# Reshaping a nanobody against phosphoglycerate mutase

The target is phosphoglycerate mutase from Legionellaceae: MTRSIFKMPRIVFIRHAESVWNVSGQVQGSLSHPCITLSEKGVASVQPMLAALPKPQVLITSPLIRCKQTAEAWFGVPFDRIQIPTKVEPAMAEIKAGTYEGLYIKDLKDDPLWRVWMKHPATFPGFPEGEDLHAFSHRILRGAGEICAAYPHPNQTVCVFTHGVVMRVLKCFLANQDISQLWAHKVDNLEQIPLSEEQILKFQHFHQPKEVDIGLR

The starting nanobody, numbered sequentially rather than by an antibody scheme: QVQLQESGGGLEQPGGSLRLSCATSGVPLSKLDPGWYRQAPGKQRELVATFLNDRKIEYADFVEGRFTISRDNAKNTVYLQMNGLRPEDTAVYYCHAYLFDDRSLEYTEYWGQGTQVTVSS

Folding the sequences together gives this model.
């Protein structure tokens, strides 16, 4: 019996399952309320779509309800009954979309600010009462670095439930791209980003000064 | 420590009106996302109306424009104006509040004890 034949990802980021506001096409952002649940299809899809992924030894979720509900659907129990170590990580919350939260995307196709968001994210000035995109990106990368540093043991598997824009930032970073490429990355509900050991180190280096790690001194 | 106390329930005729009130304490109402749920005999508790944040309100489909949620932050009171009452509106109506904890970025739910609304057939 060899561990080199079957390798499980040590750290996996997972986007939450389909919510009722994914179905209706409404901007969610940081908005989280018990009446905005996973859709019935979203709940039913969790176990089959994650069937190939073993349950982790550590579970991390965004504080937003839809991530906790995804974990509940995967484990088949209420969140407070999940029997592995579990942590709520504020750094993994979705971008705050401010006054745009709740708006229907179909009504935003001609909205000038929405068009900058979708077409020119590097120059996007932020939604009113929303989070600055560059500050958001730094929050996400720092949080991912801290997660990667906190679980250094190769046998300690970690799953992180998070959000679509969060995972796009992670993909940009892993591809050595700046935020102008945000929308070049597709992230479906329940999509997984399994990290290689090299990628874990890459996130850890963001957590520490880059010049020391990159400059080969 | 958030407390919710409902009042205003009672017996009404079909087509009639009632106004439910919910007095809130422990935290200023301006920091809460208040709402109303109901539970009819033999049924699960269901949403009636709720504030999602300070700008957005969600109504259940069955409300069909007959009910209006409102609030008076100065009086720490949430209201449900119920017009066009039907026998199927008969239920216990619960005040609900959703509080965001700035430190943990988590939400905590609070419930009142409920007030009975009965619409005769």
């Amino acid at each position: 019996m060899t561990r080199s034949i079957f390798k499980m990802p040590r750290i996996v980021f997972i986007r939450h399952a389909e919510s009722v506001w994914n179905v209706s096409g409404q901007v969610q952002g940081s908005l989280s309320h018990p009446c905005i649940t996973l859709s019935e299809k979203g709940v039913a899809s969790v176990q089959p779509m994650l069937a190939a992924l073993p349950k982790p030894q550590v579970l991390i979720t965004s504080p937003l309800i839809r991530c906790k509900q995804t974990a509940e659907a995967w484990f088949g129990v209420p969140f407070d009954r999940i029997q592995i170590p579990t942590k709520v990580e504020p750094a993994m919350a979705e971008i705050k979309a401010g006054t745009y939260e709740g708006l229907y995307i179909k009504d935003l196709k001609d909205d000038p600010l929405w068009r900058v968001w979708m077409k020119h994210p590097a120059t996007f000035p932020g939604f009113p009462e929303g989070e600055d995109l560059h500050a958001f990106s730094h929050r996400i990368l720092r949080g991912a670095g801290e997660i990667c540093a906190a679980y250094p043991h190769p046998n300690q598997t970690v799953c992180v439930f998070t959000h679509g824009v969060v995972m796009r930032v992670l993909k940009c970073f892993l591809a050595n791209q700046d935020i102008s490429q945000l929308w070049a990355h597709k992230v479906d509900n329940l999509e997984q980003i399994p990290l290689s050991e090299e990628q874990i180190l890459k996130f850890q280096h963001f957590h520490q000064p880059k010049e020391v790690d990159i400059g080969l001194r | 420590q958030v407390q919710l106390q409902e009042s205003g329930g009672g017996l009404e005729q079909p087509g009639g009106s009632l106004r439910l009130s919910c007095a809130t304490s422990g935290v200023p109402l301006s920091k809460l996302d208040p709402g109303w749920y109901r539970q009819a005999p033999g049924k699960q508790r269901e949403l009636v109306a709720t504030f999602l944040n300070d700008r957005k309100i969600e109504y259940a489909d069955f409300v069909e424009g007959r009910f209006t949620i409102s609030r008076d932050n100065a009086k720490n009171t949430v209201y449900l104006q119920m017009n066009g009452l039907r026998p199927e509106d008969t239920a216990v109506y619960y005040c609900h509040a959703y509080l965001f904890d700035d430190r943990s970025l988590e939400y905590t739910e609070y419930w009142g004890q409920g007030t009975q609304v009965t619409v005769s057939s």

Every structure and binding outcome here comes from computation, not experiment.

## Lysine 56 to isoleucine

What does lysine 56 to isoleucine do to predicted binding? It improves it. In the binder's CDR2, lysine only grazes the target's Glu101 and Leu103, whereas isoleucine rests against Glu101. That closer fit may outweigh a salt bridge lost between binder Glu106 and target Lys68. This candidate becomes the parent, the design that receives the next substitution.

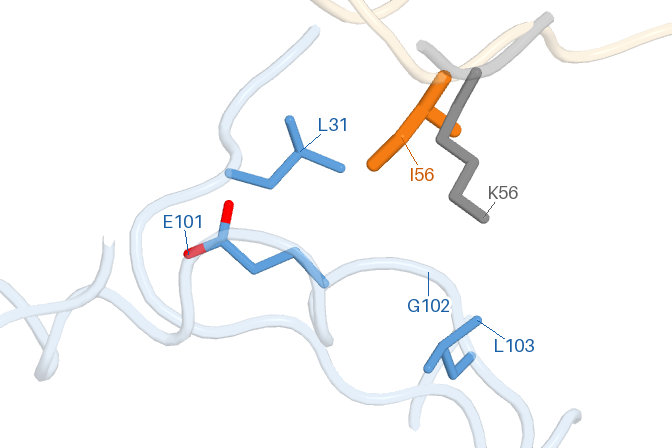
Lysine 56 to isoleucine near target Glu101 and Leu103, with the old side chain gray, the new one orange and target residues blue. These views use one predicted model apiece and draw its polar contacts as dashes; the discussion ignores those that don't recur across predictions.

## Leucine 52 to valine, tyrosine 107 to glutamate

How do leucine 52 to valine and tyrosine 107 to glutamate alter the modelled interaction? Hardly at all, so the parent stays. In CDR2, the shorter valine keeps target Leu31 and His33 but loses Trp21 and Ile36. In CDR3, glutamate trades target Ser32 for Ile65 and a salt bridge with Lys68. Losses and gains may cancel.

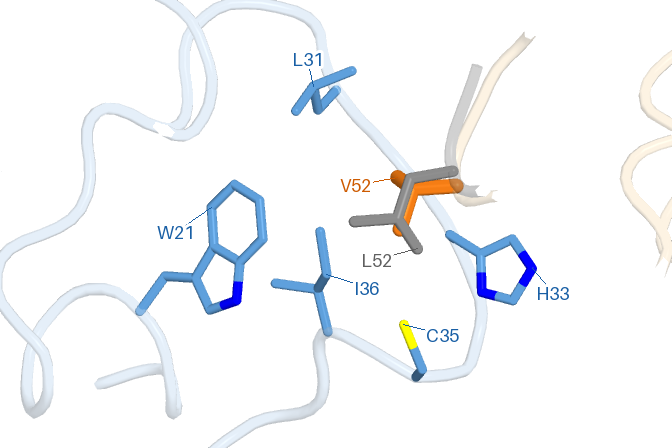
Leucine 52 to valine among target Trp21, Leu31, His33 and Ile36.

## Aspartate 54 to arginine, tyrosine 107 to glutamine

Do aspartate 54 to arginine and tyrosine 107 to glutamine make the association less stable? No, it is predicted to become more stable, and both carry forward. Glutamine leaves target Ser32 to lie against Ile65 and hydrogen-bond to Pro63's backbone. Neither residue at CDR2 position 54 makes lasting contact, but the credit cannot be divided.

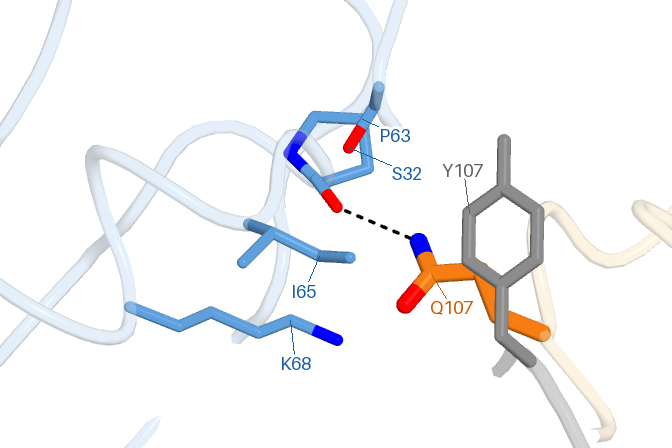
Tyrosine 107 to glutamine near target Ser32, Pro63 and Ile65.

## Leucine 52 to asparagine, glutamine 107 to tryptophan

With leucine 52 to asparagine and glutamine 107 to tryptophan, is the candidate a stronger or weaker binder than its parent? It is predicted to be far weaker, and is dropped. Asparagine brings polarity where leucine meets target Trp21, Leu31 and His33, and tryptophan adds bulk near Ile65. No reliable binding pose emerges, so the cause remains uncertain.

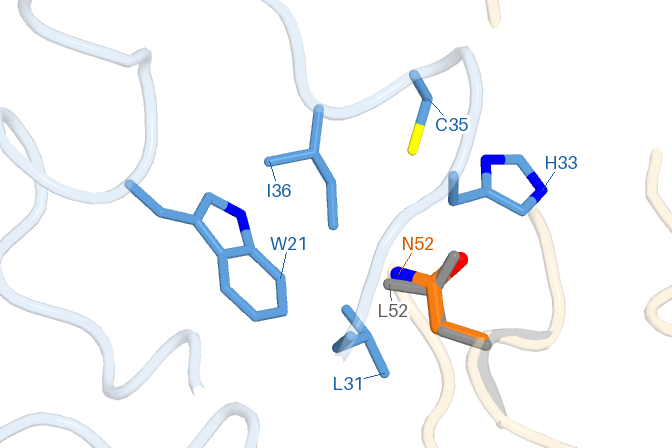
Leucine 52 to asparagine, overlaid on the parent's pose near target Trp21, Leu31 and His33.

## Glutamate 58 to glutamine, phenylalanine 100 to tyrosine

What do glutamate 58 to glutamine and phenylalanine 100 to tyrosine do to computed binding? They improve it, and both are kept. In CDR2, glutamate only brushes target Trp21 and Gln26, while neutral glutamine settles against the former and hydrogen-bonds to the latter. In CDR3, tyrosine skims target Pro63, where phenylalanine had no regular partner. Either could contribute.

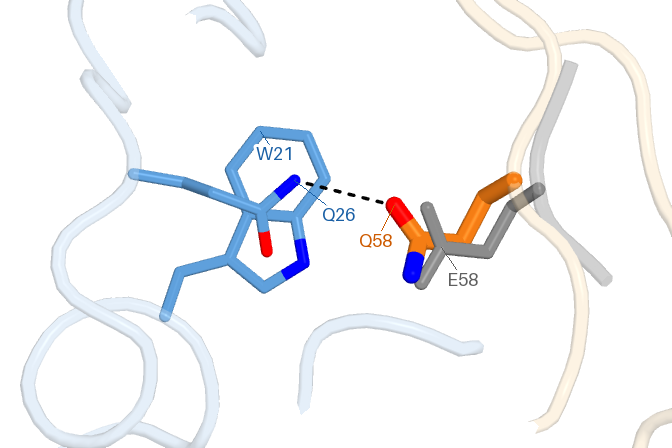
Glutamate 58 to glutamine beside target Trp21 and Gln26.

## Leucine 52 to phenylalanine, asparagine 53 to serine

How do leucine 52 to phenylalanine and asparagine 53 to serine change the predicted interaction? They diminish it greatly, and neither is kept. Phenylalanine extends leucine's contacts to target Cys35 and Ile36, but serine loses asparagine's packing against Leu31 and hydrogen bond to Glu101. Crowding, lost polar anchoring or both could be responsible.

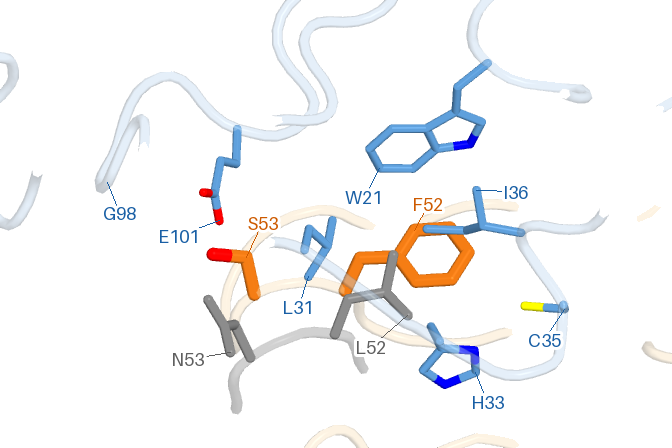
Leucine 52 to phenylalanine and asparagine 53 to serine near target Leu31, Cys35, Ile36 and Glu101.

## Leucine 52 to glycine

Does leucine 52 to glycine destabilize the modelled complex? Yes, severely, so leucine stays. Glycine loses target Trp21 and His33 and scarcely reaches Leu31. Nearby binder residues gain hydrogen bonds, but these apparently cannot replace a nonpolar side chain filling this patch.

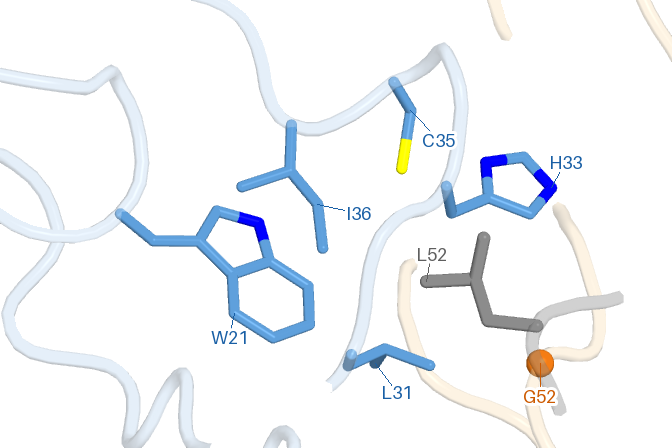
Leucine 52 to glycine among target Trp21, Leu31 and His33.

## Glutamate 106 to valine

Does glutamate 106 to valine give a stronger or weaker binder? Neither: predicted binding is about equal, and the parent stands. At this CDR3 position, neither residue holds a consistent contact in this comparison, which may explain the tolerance.

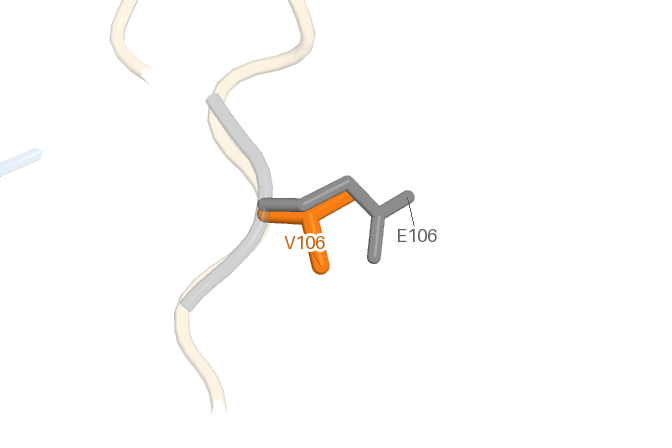
Glutamate 106 to valine, with no target residue close enough to draw.

## Tyrosine 98 to valine

And the effect of tyrosine 98 to valine on predicted binding? It improves, and valine is retained. Both side chains sit against target His33 and Pro34, so the smaller one may let CDR3 and its neighbors settle better. Binder Thr50 gains a hydrogen bond to target His33, and binder Tyr100 one to target Ser32's backbone, though some packing elsewhere is lost.

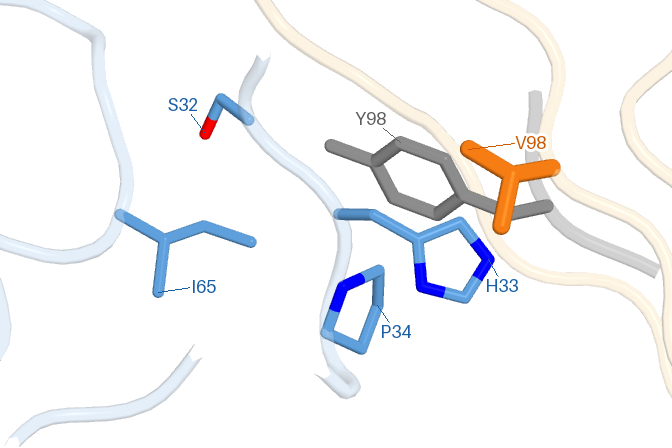
Tyrosine 98 to valine beside target His33 and Pro34.

## Glutamine 107 to tyrosine

How does glutamine 107 to tyrosine alter the computed interaction? It enhances it, and the original residue returns to the parent. Glutamine now touches only target Ile65, while tyrosine's broad ring also covers Ser32, His33 and Pro34. The neighboring Val98 in the binder may leave it more room than it had at the start.

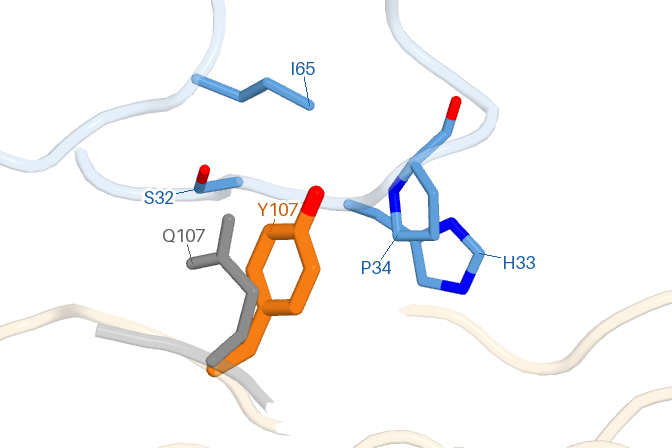
Glutamine 107 to tyrosine against target Ser32, His33, Pro34 and Ile65.

## Leucine 105 to proline

Does leucine 105 to proline make the association less stable? Yes, according to the prediction, so it is set aside. Proline keeps this CDR3 position against target Pro63 and adds Leu64, so contacts do not explain the decline. Its rigid ring may constrain the loop unfavorably.

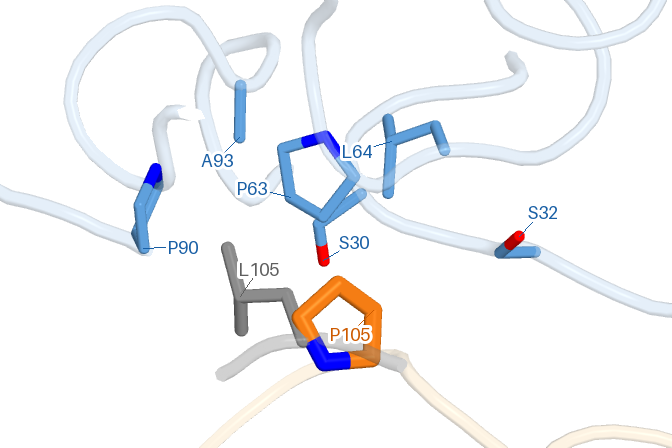
Leucine 105 to proline near target Pro63 and Leu64.

## Tyrosine 107 to glycine, glutamate 109 to aspartate

Do tyrosine 107 to glycine and glutamate 109 to aspartate make a stronger or weaker binder? A much weaker one is predicted, and the parent remains. Glycine gives up all the ring's packing, and the shorter aspartate in CDR3 hardly reaches target Pro34, which glutamate rests on. Together they probably leave this loop poorly covered.

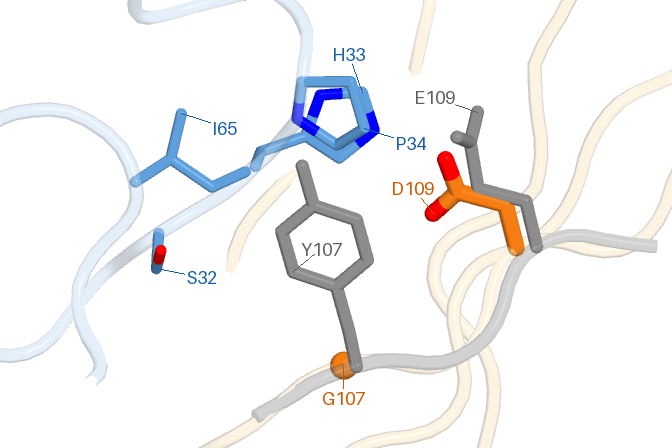
Tyrosine 107 to glycine and glutamate 109 to aspartate near target Ser32, His33, Pro34 and Ile65.

## Tyrosine 107 to lysine

What does tyrosine 107 to lysine do to modelled binding? It impairs it, so tyrosine stays. Lysine still reaches target Pro34 and Ile65 but loses Ser32 and His33. A slender, charged chain seems to cover this surface less well than a flat ring.

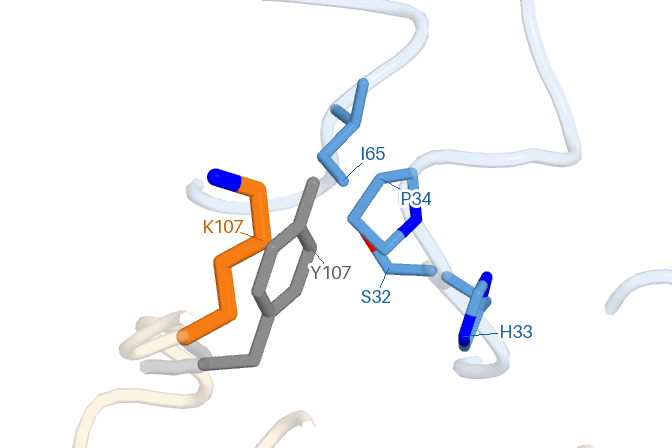
Tyrosine 107 to lysine near target Ser32, His33, Pro34 and Ile65.

## Leucine 105 to glycine

How does leucine 105 to glycine change the predicted interaction? It diminishes it sharply, and is discarded. Glycine makes only glancing contact with target Pro63 and Lys68, and binder Tyr107 slips off target His33. Leucine may both supply packing and steady CDR3.

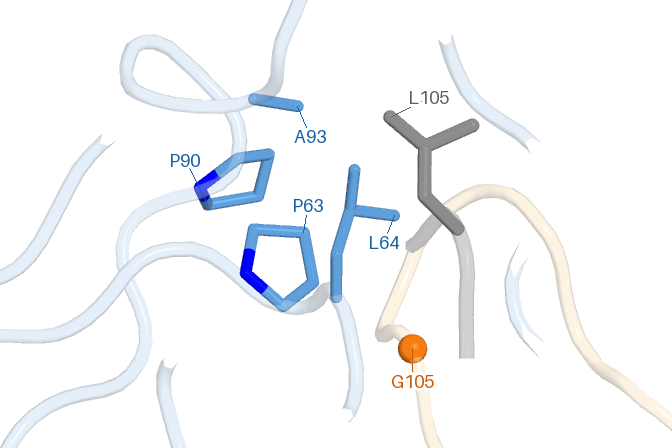
Leucine 105 to glycine near target Pro63 and Leu64.

## Leucine 105 to aspartate

Does leucine 105 to aspartate destabilize the computed complex? Yes, greatly, and leucine is retained. Aspartate still touches target Pro63, but its charge probably suits that nonpolar surface poorly. Binder Glu106 also loses the salt bridge it makes with target Lys68 in this parent, and binder Tyr107 leaves target His33.

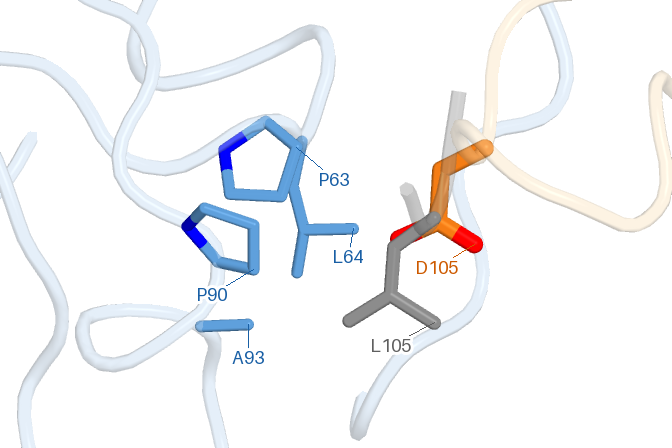
Leucine 105 to aspartate near target Pro63 and Leu64.

## Tyrosine 100 to glutamine

Is the tyrosine 100 to glutamine candidate stronger or weaker than its parent? It is predicted to be stronger, and becomes the parent. Tyrosine lies against target Ser32 and hydrogen-bonds to Ser30's backbone. Glutamine preserves both, adds a bond to Ser32's backbone and contacts Leu31. Its flexible amide, both donor and acceptor, seems well matched to this exposed backbone.

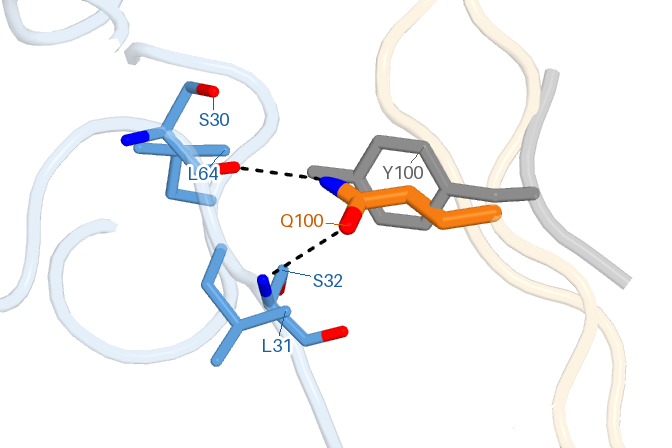
Tyrosine 100 to glutamine beside target Ser30, Leu31 and Ser32.

## Leucine 29 to valine

And the effect of leucine 29 to valine on predicted binding? Essentially none, so the parent is unchanged. This CDR1 position makes no sustained contact with the target with either side chain.

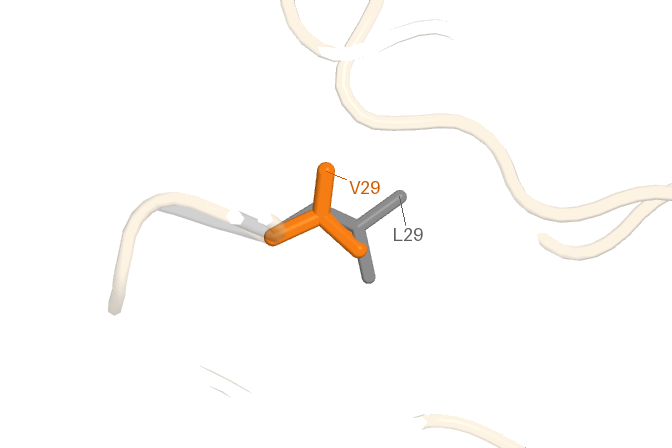
Leucine 29 to valine, with no target residue near enough to show.

## Leucine 52 to glutamate, leucine 105 to proline

How do leucine 52 to glutamate and leucine 105 to proline alter the modelled interaction? They diminish it greatly, and both are dropped. Glutamate keeps target Trp21 and His33 but brings charge to a spot leucine filled. Proline keeps target Pro63 and Leu64 and adds a backbone hydrogen bond to Ser32. Proline alone lowered predicted binding earlier, and glutamate's charge may compound that.

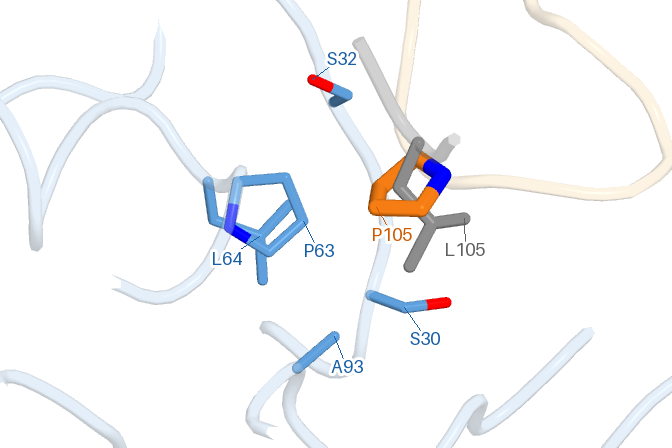
Leucine 105 to proline near target Ser32, Pro63 and Leu64.

## What this target wants

The best design is the candidate that introduced Gln100, predicted to bind far better than the start. It also carries Arg54, Ile56, Gln58 and Val98.

Its sequence: QVQLQESGGGLEQPGGSLRLSCATSGVPLSKLDPGWYRQAPGKQRELVATFLNRRIIQYADFVEGRFTISRDNAKNTVYLQMNGLRPEDTAVYYCHAVLQDDRSLEYTEYWGQGTQVTVSS

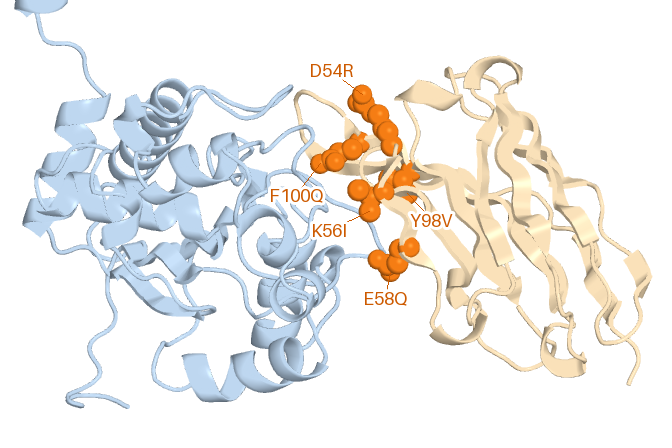
The final complex, with the target pale blue, the binder pale orange and side chains that differ from the start as orange spheres.

The predictions favor close coverage of the target loop from Ser30 to Pro34. On the binder, that means a compact nonpolar Val98 against target His33 and Pro34, an aromatic Tyr107 stretching from that loop to Ile65, and a Gln100 amide bonding to its backbone. They also favor leucine at binder position 52, against target Trp21 and His33, and at 105, against Pro63 and Leu64.

Around that core, the computed interface uses binder Asn53 and Arg55 to bond to the target backbone between Gly98 and Glu101, with nonpolar Ile56 beside target Gly102. Binder positions 29 and 106 tolerate valine.

The predictions argue against glycine at 52, against glycine, aspartate or proline at 105, and against lysine at 107. Polar or bulkier residues at 52 and glycine at 107 also look risky, though they appear only alongside other substitutions.